Client: The target is hydrogenase isoenzymes formation protein HypC, from Eubacteriales.

Target sequence: MCLGLPAKVVNIDGSNAEVEMMGVMNKISIELLENVKEGDYVLVHAGCAIQIVDQEEAAKTLEIFNEIRELGIK

Starting minibinder: SNRAKAEELVRLLRRIFAQFVKGSHASPEIQRIMQRIIDRLEAYIKEGPTFLEFQDKVIELLEDAVGENPDDALLAQQLKNIFAEDNQ

Folding the sequences together gives this model.
Amino acid sequence: MCLGLPAKVVNIDGSNAEVEMMGVMNKISIELLENVKEGDYVLVHAGCAIQIVDQEEAAKTLEIFNEIRELGIK
Amino acid sequence: SNRAKAEELVRLLRRIFAQFVKGSHASPEIQRIMQRIIDRLEAYIKEGPTFLEFQDKVIELLEDAVGENPDDALLAQQLKNIFAEDNQ
């Protein structure tokens, strides 16, 4: 199971998608998953989306990472 | 203070680990690895590191754990990106 920051799917282009990870856009493969939609959160490993993450749980995880970021800038 | 920031980062890491255990049905072995990382970090706080040194230690321990849990590499990479944004 994957420890990591969920990536938000912004745009879908066939078997690829553009995702946002903490403000950085990346293009990844979604070929391993079915029914990925814009706005979904996915876990990314080695350039591929490997799992769709529950949206509410993804939001909780992102909040924690944002708090970590704020510790670093102070 | 450096100690206060390090302690807060440990609390946030515990929350991240709890989220993944809840959502992923993490095995007892993975849970032991996570707890070992936390224990080592808490011990390191007692050595009085700067927060920058503490950030580096977090990355080191996560990367060391990759051999036992490959998913720790993703977390280590994400934290590196976050720390690098604020490192100047």
């Amino acid at each position: 199971m994957c420890l990591g920051l969920p990536a938000k799917v912004v745009n879908i282009d066939g078997s690829n998608a553009e995702v946002e990870m903490m403000g950085v856009m990346n293009k990844i493969s979604i070929e391993l998953l079915e029914n990925v939609k814009e706005g979904d959160y996915v876990l990314v490993h080695a350039g591929c989306a490997i799992q769709i993450v529950d949206q509410e749980e993804a939001a909780k995880t992102l909040e924690i990472f944002n708090e970590i970021r704020e510790l670093g800038i102070k | 203070s450096n100690r206060a920031k390090a302690e807060e980062l440990v609390r946030l890491l515990r929350r991240i680990f709890a989220q993944f255990v809840k959502g992923s049905h993490a095995s007892p072995e993975i849970q032991r690895i996570m707890q070992r990382i936390i224990d080592r970090l808490e011990a390191y706080i007692k050595e009085g590191p700067t927060f920058l040194e503490f950030q580096d230690k977090v990355i080191e321990l996560l990367e060391d754990a990759v051999g036992e849990n490959p998913d720790d590499a993703l977390l280590a990479q994400q934290l590196k990106n976050i720390f690098a944004e604020d490192n100047q």

Consultant: Every structure and binding effect discussed here is a computed prediction, not a measurement.

Client: What does Leu9Arg/Leu74Val do in the first round?

Consultant: Binder Leu9, in helix 1, rests against target Ile68 and Leu71, and Leu74, in helix 4, against target Cys2 and Gly4. The pair is predicted to impair binding severely, and no reliable bound structure emerges. A charge on that hydrophobic patch is a plausible cause, but the mutations' effects cannot be separated. The start remains the incumbent.

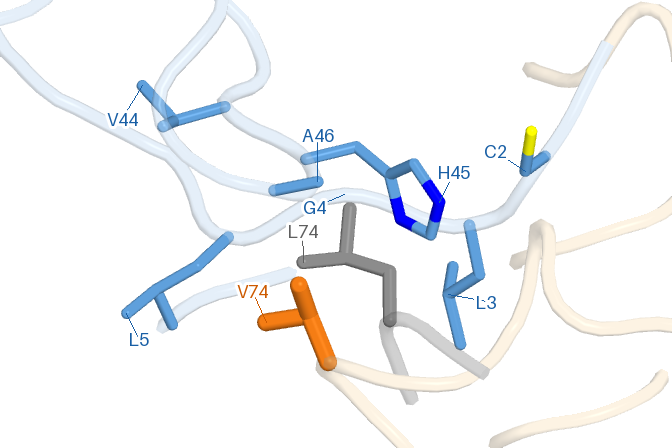
Leu74Val, with the old side chain gray, the new one orange, and target residues including Cys2, Gly4 and Val44 blue. In every panel, a dashed line is a polar contact in that particular model; the description keeps to bonds found in a majority of the models.

Client: How about Gln19Arg/Phe20Leu?

Consultant: In binder helix 1, Gln19 hydrogen-bonds to target Glu57 and touches Lys60, while Phe20 covers target Leu3 and Gly4. Predicted binding hardly changes, so neither is kept. Arg19 makes a salt bridge to Glu57 but sits near the positive Lys60, and Leu20 retains Leu3. Binder Lys22 loses its own bridge to Glu57, so gains and losses may cancel.

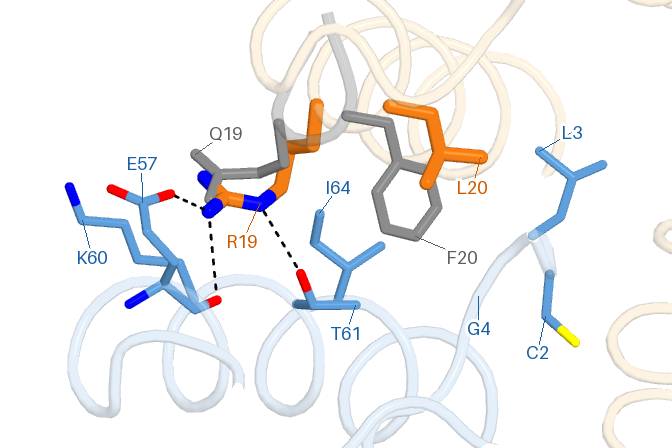
Gln19Arg/Phe20Leu beside target Leu3, Gly4, Glu57 and Lys60.

Client: And Asp86Ala?

Consultant: Binder Asp86, late in helix 4, touches target Gly72. The mutation is predicted to leave binding about the same, and the incumbent stands. Alanine only grazes the target's tail, suggesting that the acid contributes little.

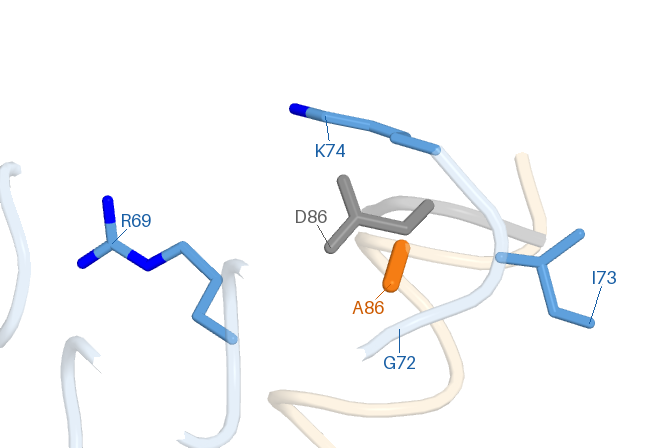
Asp86Ala near target Arg69, Gly72, Ile73 and Lys74.

Client: What about Ile16Leu/Asp86Ala?

Consultant: This adds a change at Ile16, in binder helix 1, which meets target Ile64 and Phe65. The pair is predicted to improve binding and becomes the incumbent. Leu16 keeps both partners, and Ala86 contacts target Gly72 and Ile73. Since Asp86Ala alone is neutral, Leu16 probably makes the difference, perhaps because leucine suits a helix better.

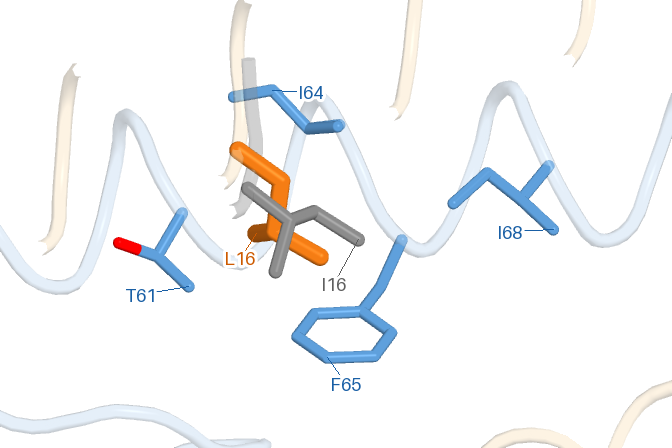
Ile16Leu among target Thr61, Ile64, Phe65 and Ile68.

Client: From there, how does Leu16Trp/Phe20Asn fare?

Consultant: Binder Leu16 lies on target Ile64 and Phe65, and Phe20 on target Leu3. Replacing both is predicted to impair binding, so they stay. Trp16 keeps those partners, reaches Leu3 and hydrogen-bonds to the target's Gly4 backbone, but Asn20 makes scant contact. Binder Gln78 and Leu79 lose contacts too. Crowding by tryptophan or the polarity of asparagine could be responsible.

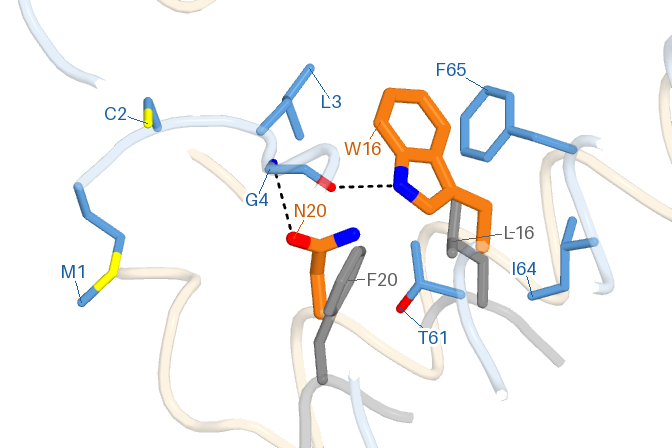
Leu16Trp/Phe20Asn with target Leu3, Gly4, Ile64 and Phe65.

Client: What happens with Phe20Leu alone?

Consultant: It removes the binder ring lying on target Leu3. This is predicted to improve binding, and it joins the incumbent. Leu20 meets target Leu5, binder Ser24 and Ile30 reach Leu3, and Ser24 hydrogen-bonds to the target's Gly4 backbone. A smaller hydrophobic side chain may let the target's N-terminus settle closer. The neutral round containing Leu20 also has Arg19 and Ile16, so context seems to matter.

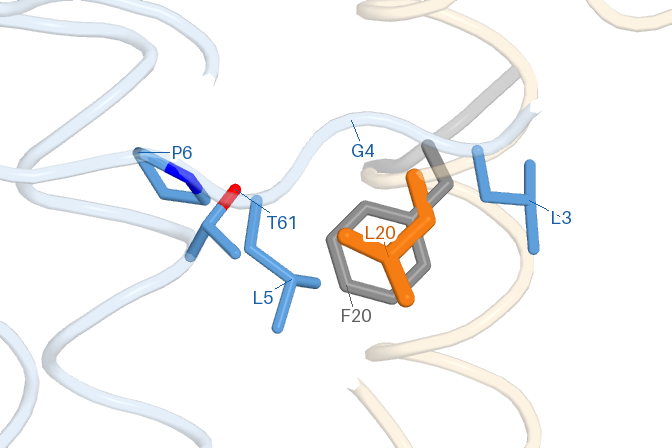
Phe20Leu near target Leu3, Gly4 and Leu5, with the old binder overlaid on the new pose.

Client: What does Leu79Ala do?

Consultant: Leu79, in binder helix 4, presses against target Phe65 and Ile68. Shortening it is predicted to impair binding greatly, and leucine stays. Alanine has no lasting contact with the target and probably leaves a hollow in the hydrophobic center of the interface.

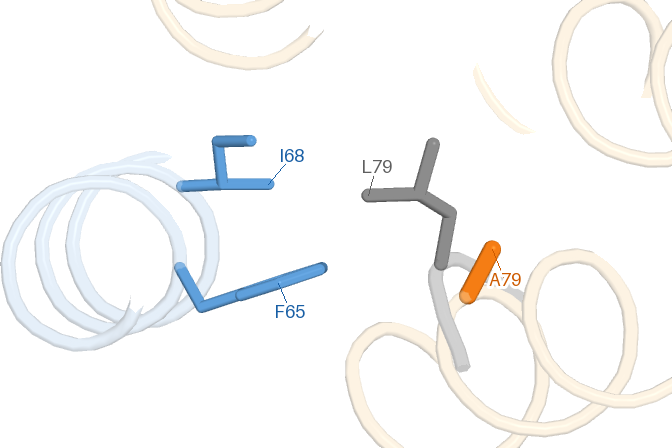
Leu79Ala opposite target Phe65 and Ile68.

Client: And Glu85Pro, further along that helix?

Consultant: Binder Glu85 forms a salt bridge with target Arg69. Proline is predicted to impair binding and is dropped. It makes no steady target contact, so the missing bridge is a likely cost, and proline may also disturb the end of the helix.

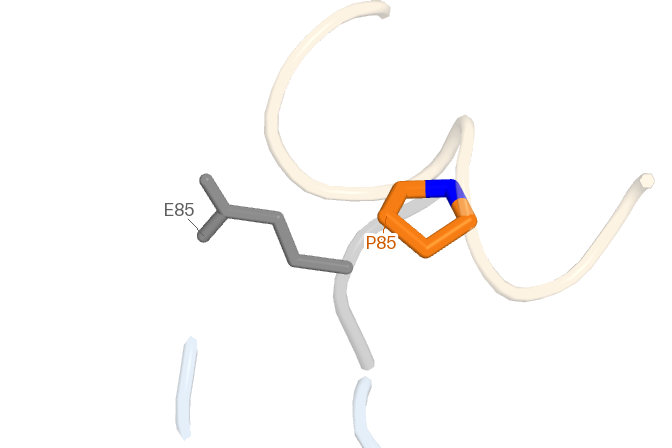
Glu85Pro, with the old binder overlaid on the new pose and no target residue near enough to draw.

Client: What about Leu20Lys?

Consultant: Binder Leu20 sits against target Leu5. Lysine there is predicted to impair binding sharply, so the incumbent holds. Lys20 shifts to target Leu3, while binder Ser24 and Ile30 lose their contacts with the target's N-terminal loop. A long, charged side chain appears ill suited to this nonpolar spot.

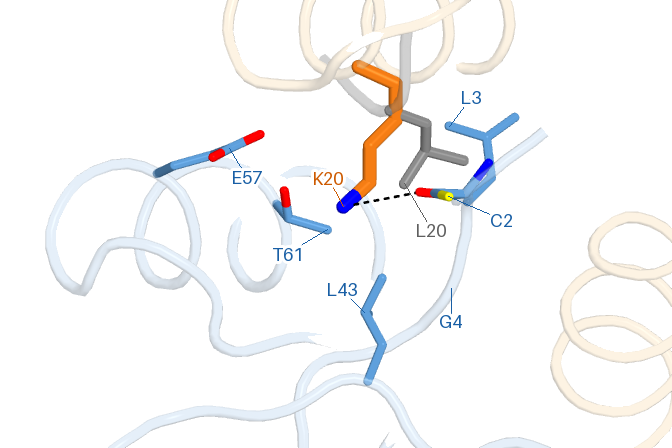
Leu20Lys near target Leu3, Gly4 and Glu57, with the old binder overlaid on the new pose.

Client: Does Leu12Ile matter?

Consultant: Leu12, in binder helix 1, touches target Glu67 and Ile68. Binding is predicted to be essentially unchanged, and leucine remains. Isoleucine meets the same residues, so either shape seems to serve.

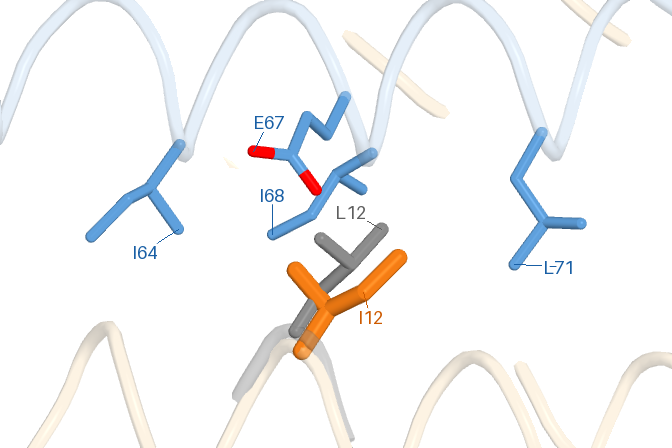
Leu12Ile beside target Ile64, Glu67, Ile68 and Leu71.

Client: And Ile33Leu?

Consultant: Ile33, in binder helix 2, only brushes target Met1. No appreciable change in binding is predicted, and the mutation is set aside. Leu33 has no persistent target contact, consistent with a peripheral position.

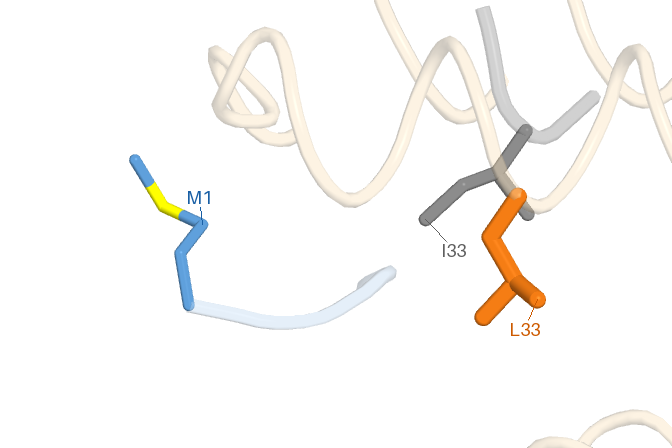
Ile33Leu near target Met1.

Client: How does Ile82Trp turn out?

Consultant: Ile82, in binder helix 4, nestles among target Phe65, Ile68 and Arg69. The swap is predicted to impair binding heavily, so isoleucine stays. Trp82 reaches target Met22 and hydrogen-bonds to its backbone but gives up Ile68, and binder Lys5, Leu20 and Leu74 lose contacts. The large ring may push the partners out of register.

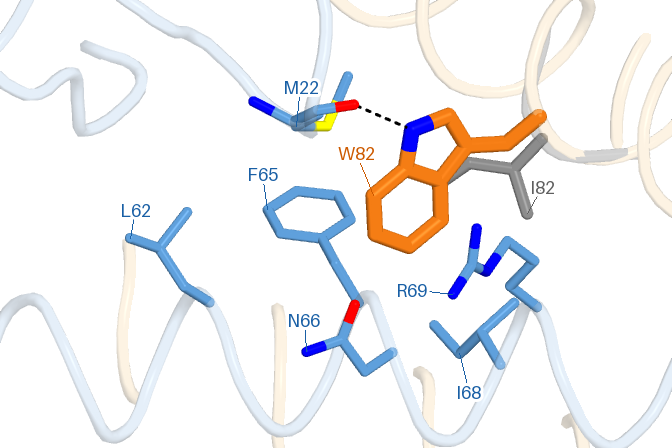
Ile82Trp among target Met22, Phe65, Ile68 and Arg69.

Client: What of Gln19Leu/Leu20Ile?

Consultant: In the incumbent, Gln19 hydrogen-bonds to target Glu57 and Thr61, and Leu20 touches target Leu5. Together the mutations are predicted to impair binding severely, and both are discarded. Leu19 lies against target Lys60, Thr61 and Ile64 without those hydrogen bonds, and Ile20 moves to target Leu3. Binder Lys22 loses its salt bridge and Ser24 its hydrogen bond. These polar losses may explain the result, though neither mutation can be singled out.

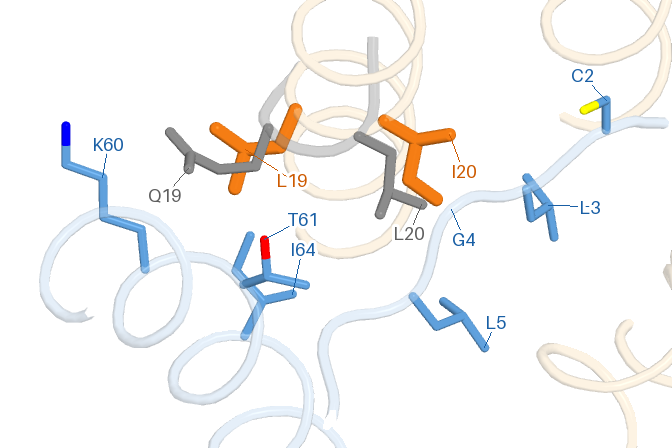
Gln19Leu/Leu20Ile with target Leu3, Leu5, Lys60, Thr61 and Ile64.

Client: And Leu9Val/Ala86Thr?

Consultant: Binder Leu9 contacts target Ile68 and Leu71, and Ala86 contacts target Gly72. This pair is predicted to impair binding and is not carried forward. Val9 scarcely reaches Leu71, while Thr86 touches Gly72 and neighboring Ile73. Lost reach at position 9 seems the likelier cause, but no round isolates it.

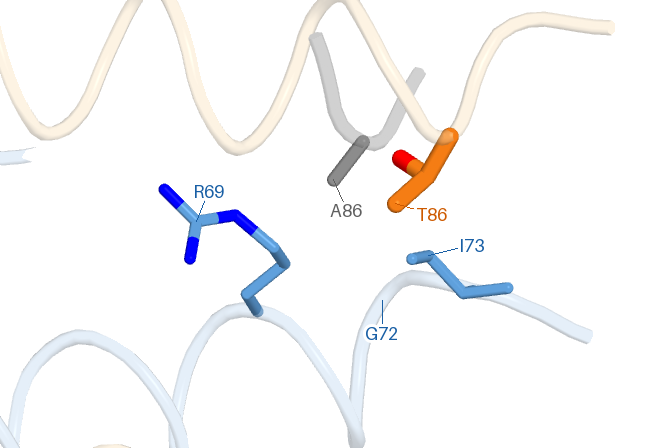
Ala86Thr near target Arg69, Gly72 and Ile73.

Client: What does Asp72Phe do?

Consultant: Asp72, in binder helix 4, touches target Met1 and hydrogen-bonds to its backbone. Phenylalanine is predicted to improve binding, giving a new incumbent. Its ring lies on target Leu3. Binder Leu20 now also reaches Leu3, while binder Asp71 hydrogen-bonds to the Leu3 backbone and touches target Cys2. Enclosing that leucine probably outweighs the lost bond to Met1.

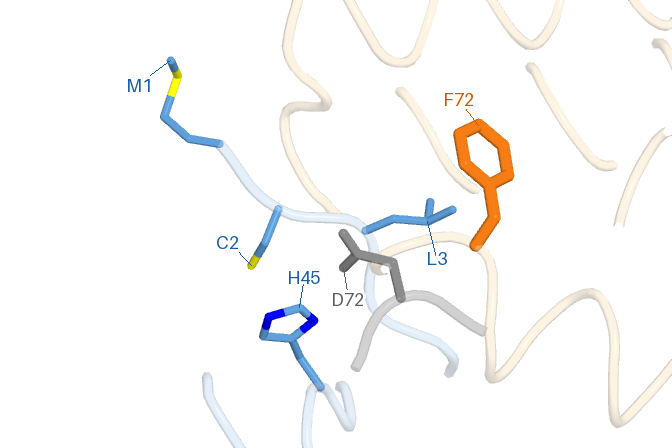
Asp72Phe beside target Met1, Cys2, Leu3 and His45.

Client: How about Leu74Trp/Ile82Trp?

Consultant: Binder Leu74 now rests on target Leu5, Met21 and Val44, and Ile82 on target Phe65, Ile68 and Arg69. The two tryptophans are predicted to impair binding greatly, so the incumbent stands. Both reach target Met22, but Trp74 loses Val44, and binder Gln78 loses Leu5 and Met21. Excess bulk is a reasonable inference. Ile82Trp alone already carries a large predicted penalty, leaving the role of Trp74 uncertain.

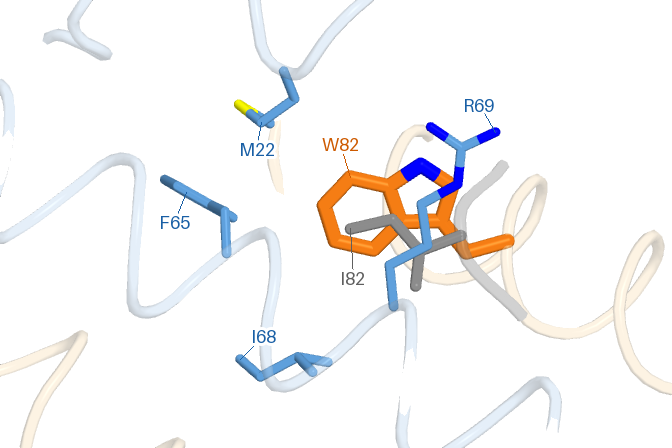
Ile82Trp with target Met22, Phe65, Ile68 and Arg69.

Client: Which design comes out best overall?

Consultant: The one carrying Ile16Leu/Phe20Leu/Asp72Phe/Asp86Ala. That combination is predicted to improve binding greatly over the start, and its interface is modelled with confidence.

Final sequence: SNRAKAEELVRLLRRLFAQLVKGSHASPEIQRIMQRIIDRLEAYIKEGPTFLEFQDKVIELLEDAVGENPDFALLAQQLKNIFAEANQ

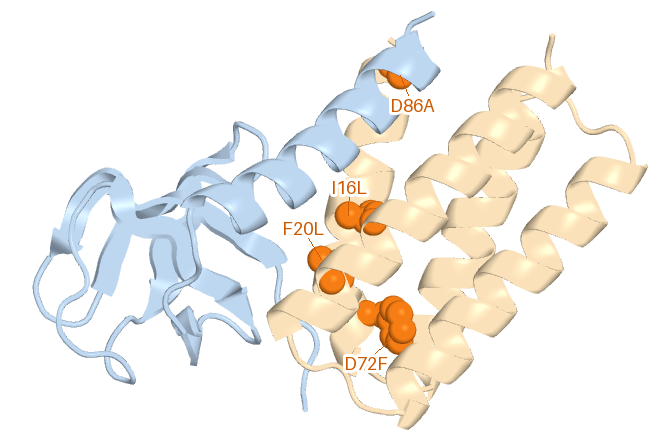
The whole final complex, with the target pale blue, the binder pale orange and side chains that differ from the start as orange spheres.

Client: So what does this target want from a binder?

Consultant: The predictions favor hydrophobic cover over two regions. One is the target helix bearing Ile64, Phe65, Ile68 and Leu71, met by medium aliphatic side chains: leucine at binder positions 9, 16 and 79, leucine or isoleucine at 12, and isoleucine at 82. The other is the target's N-terminus around Leu3 and Leu5, covered by binder Leu20, Phe72 and Leu74, with binder Ser24 and Asp71 hydrogen-bonding to its backbone.

At the rim, the favored design pairs binder Gln19 with target Glu57 and Thr61, and binder Arg15, Lys22 and Glu85 with target Glu67, Glu57 and Arg69 respectively. Binder positions 33 and 86 appear to tolerate modest changes.

The predictions argue against lysine at binder position 20, alanine at 79, tryptophan at 82 and proline at 85. Less certainly, since the evidence comes from paired mutations, they disfavor charging or shortening position 9 and making position 19 nonpolar. Throughout, they favor a side chain that fits its site and preserves its neighbors' contacts over one that is merely larger.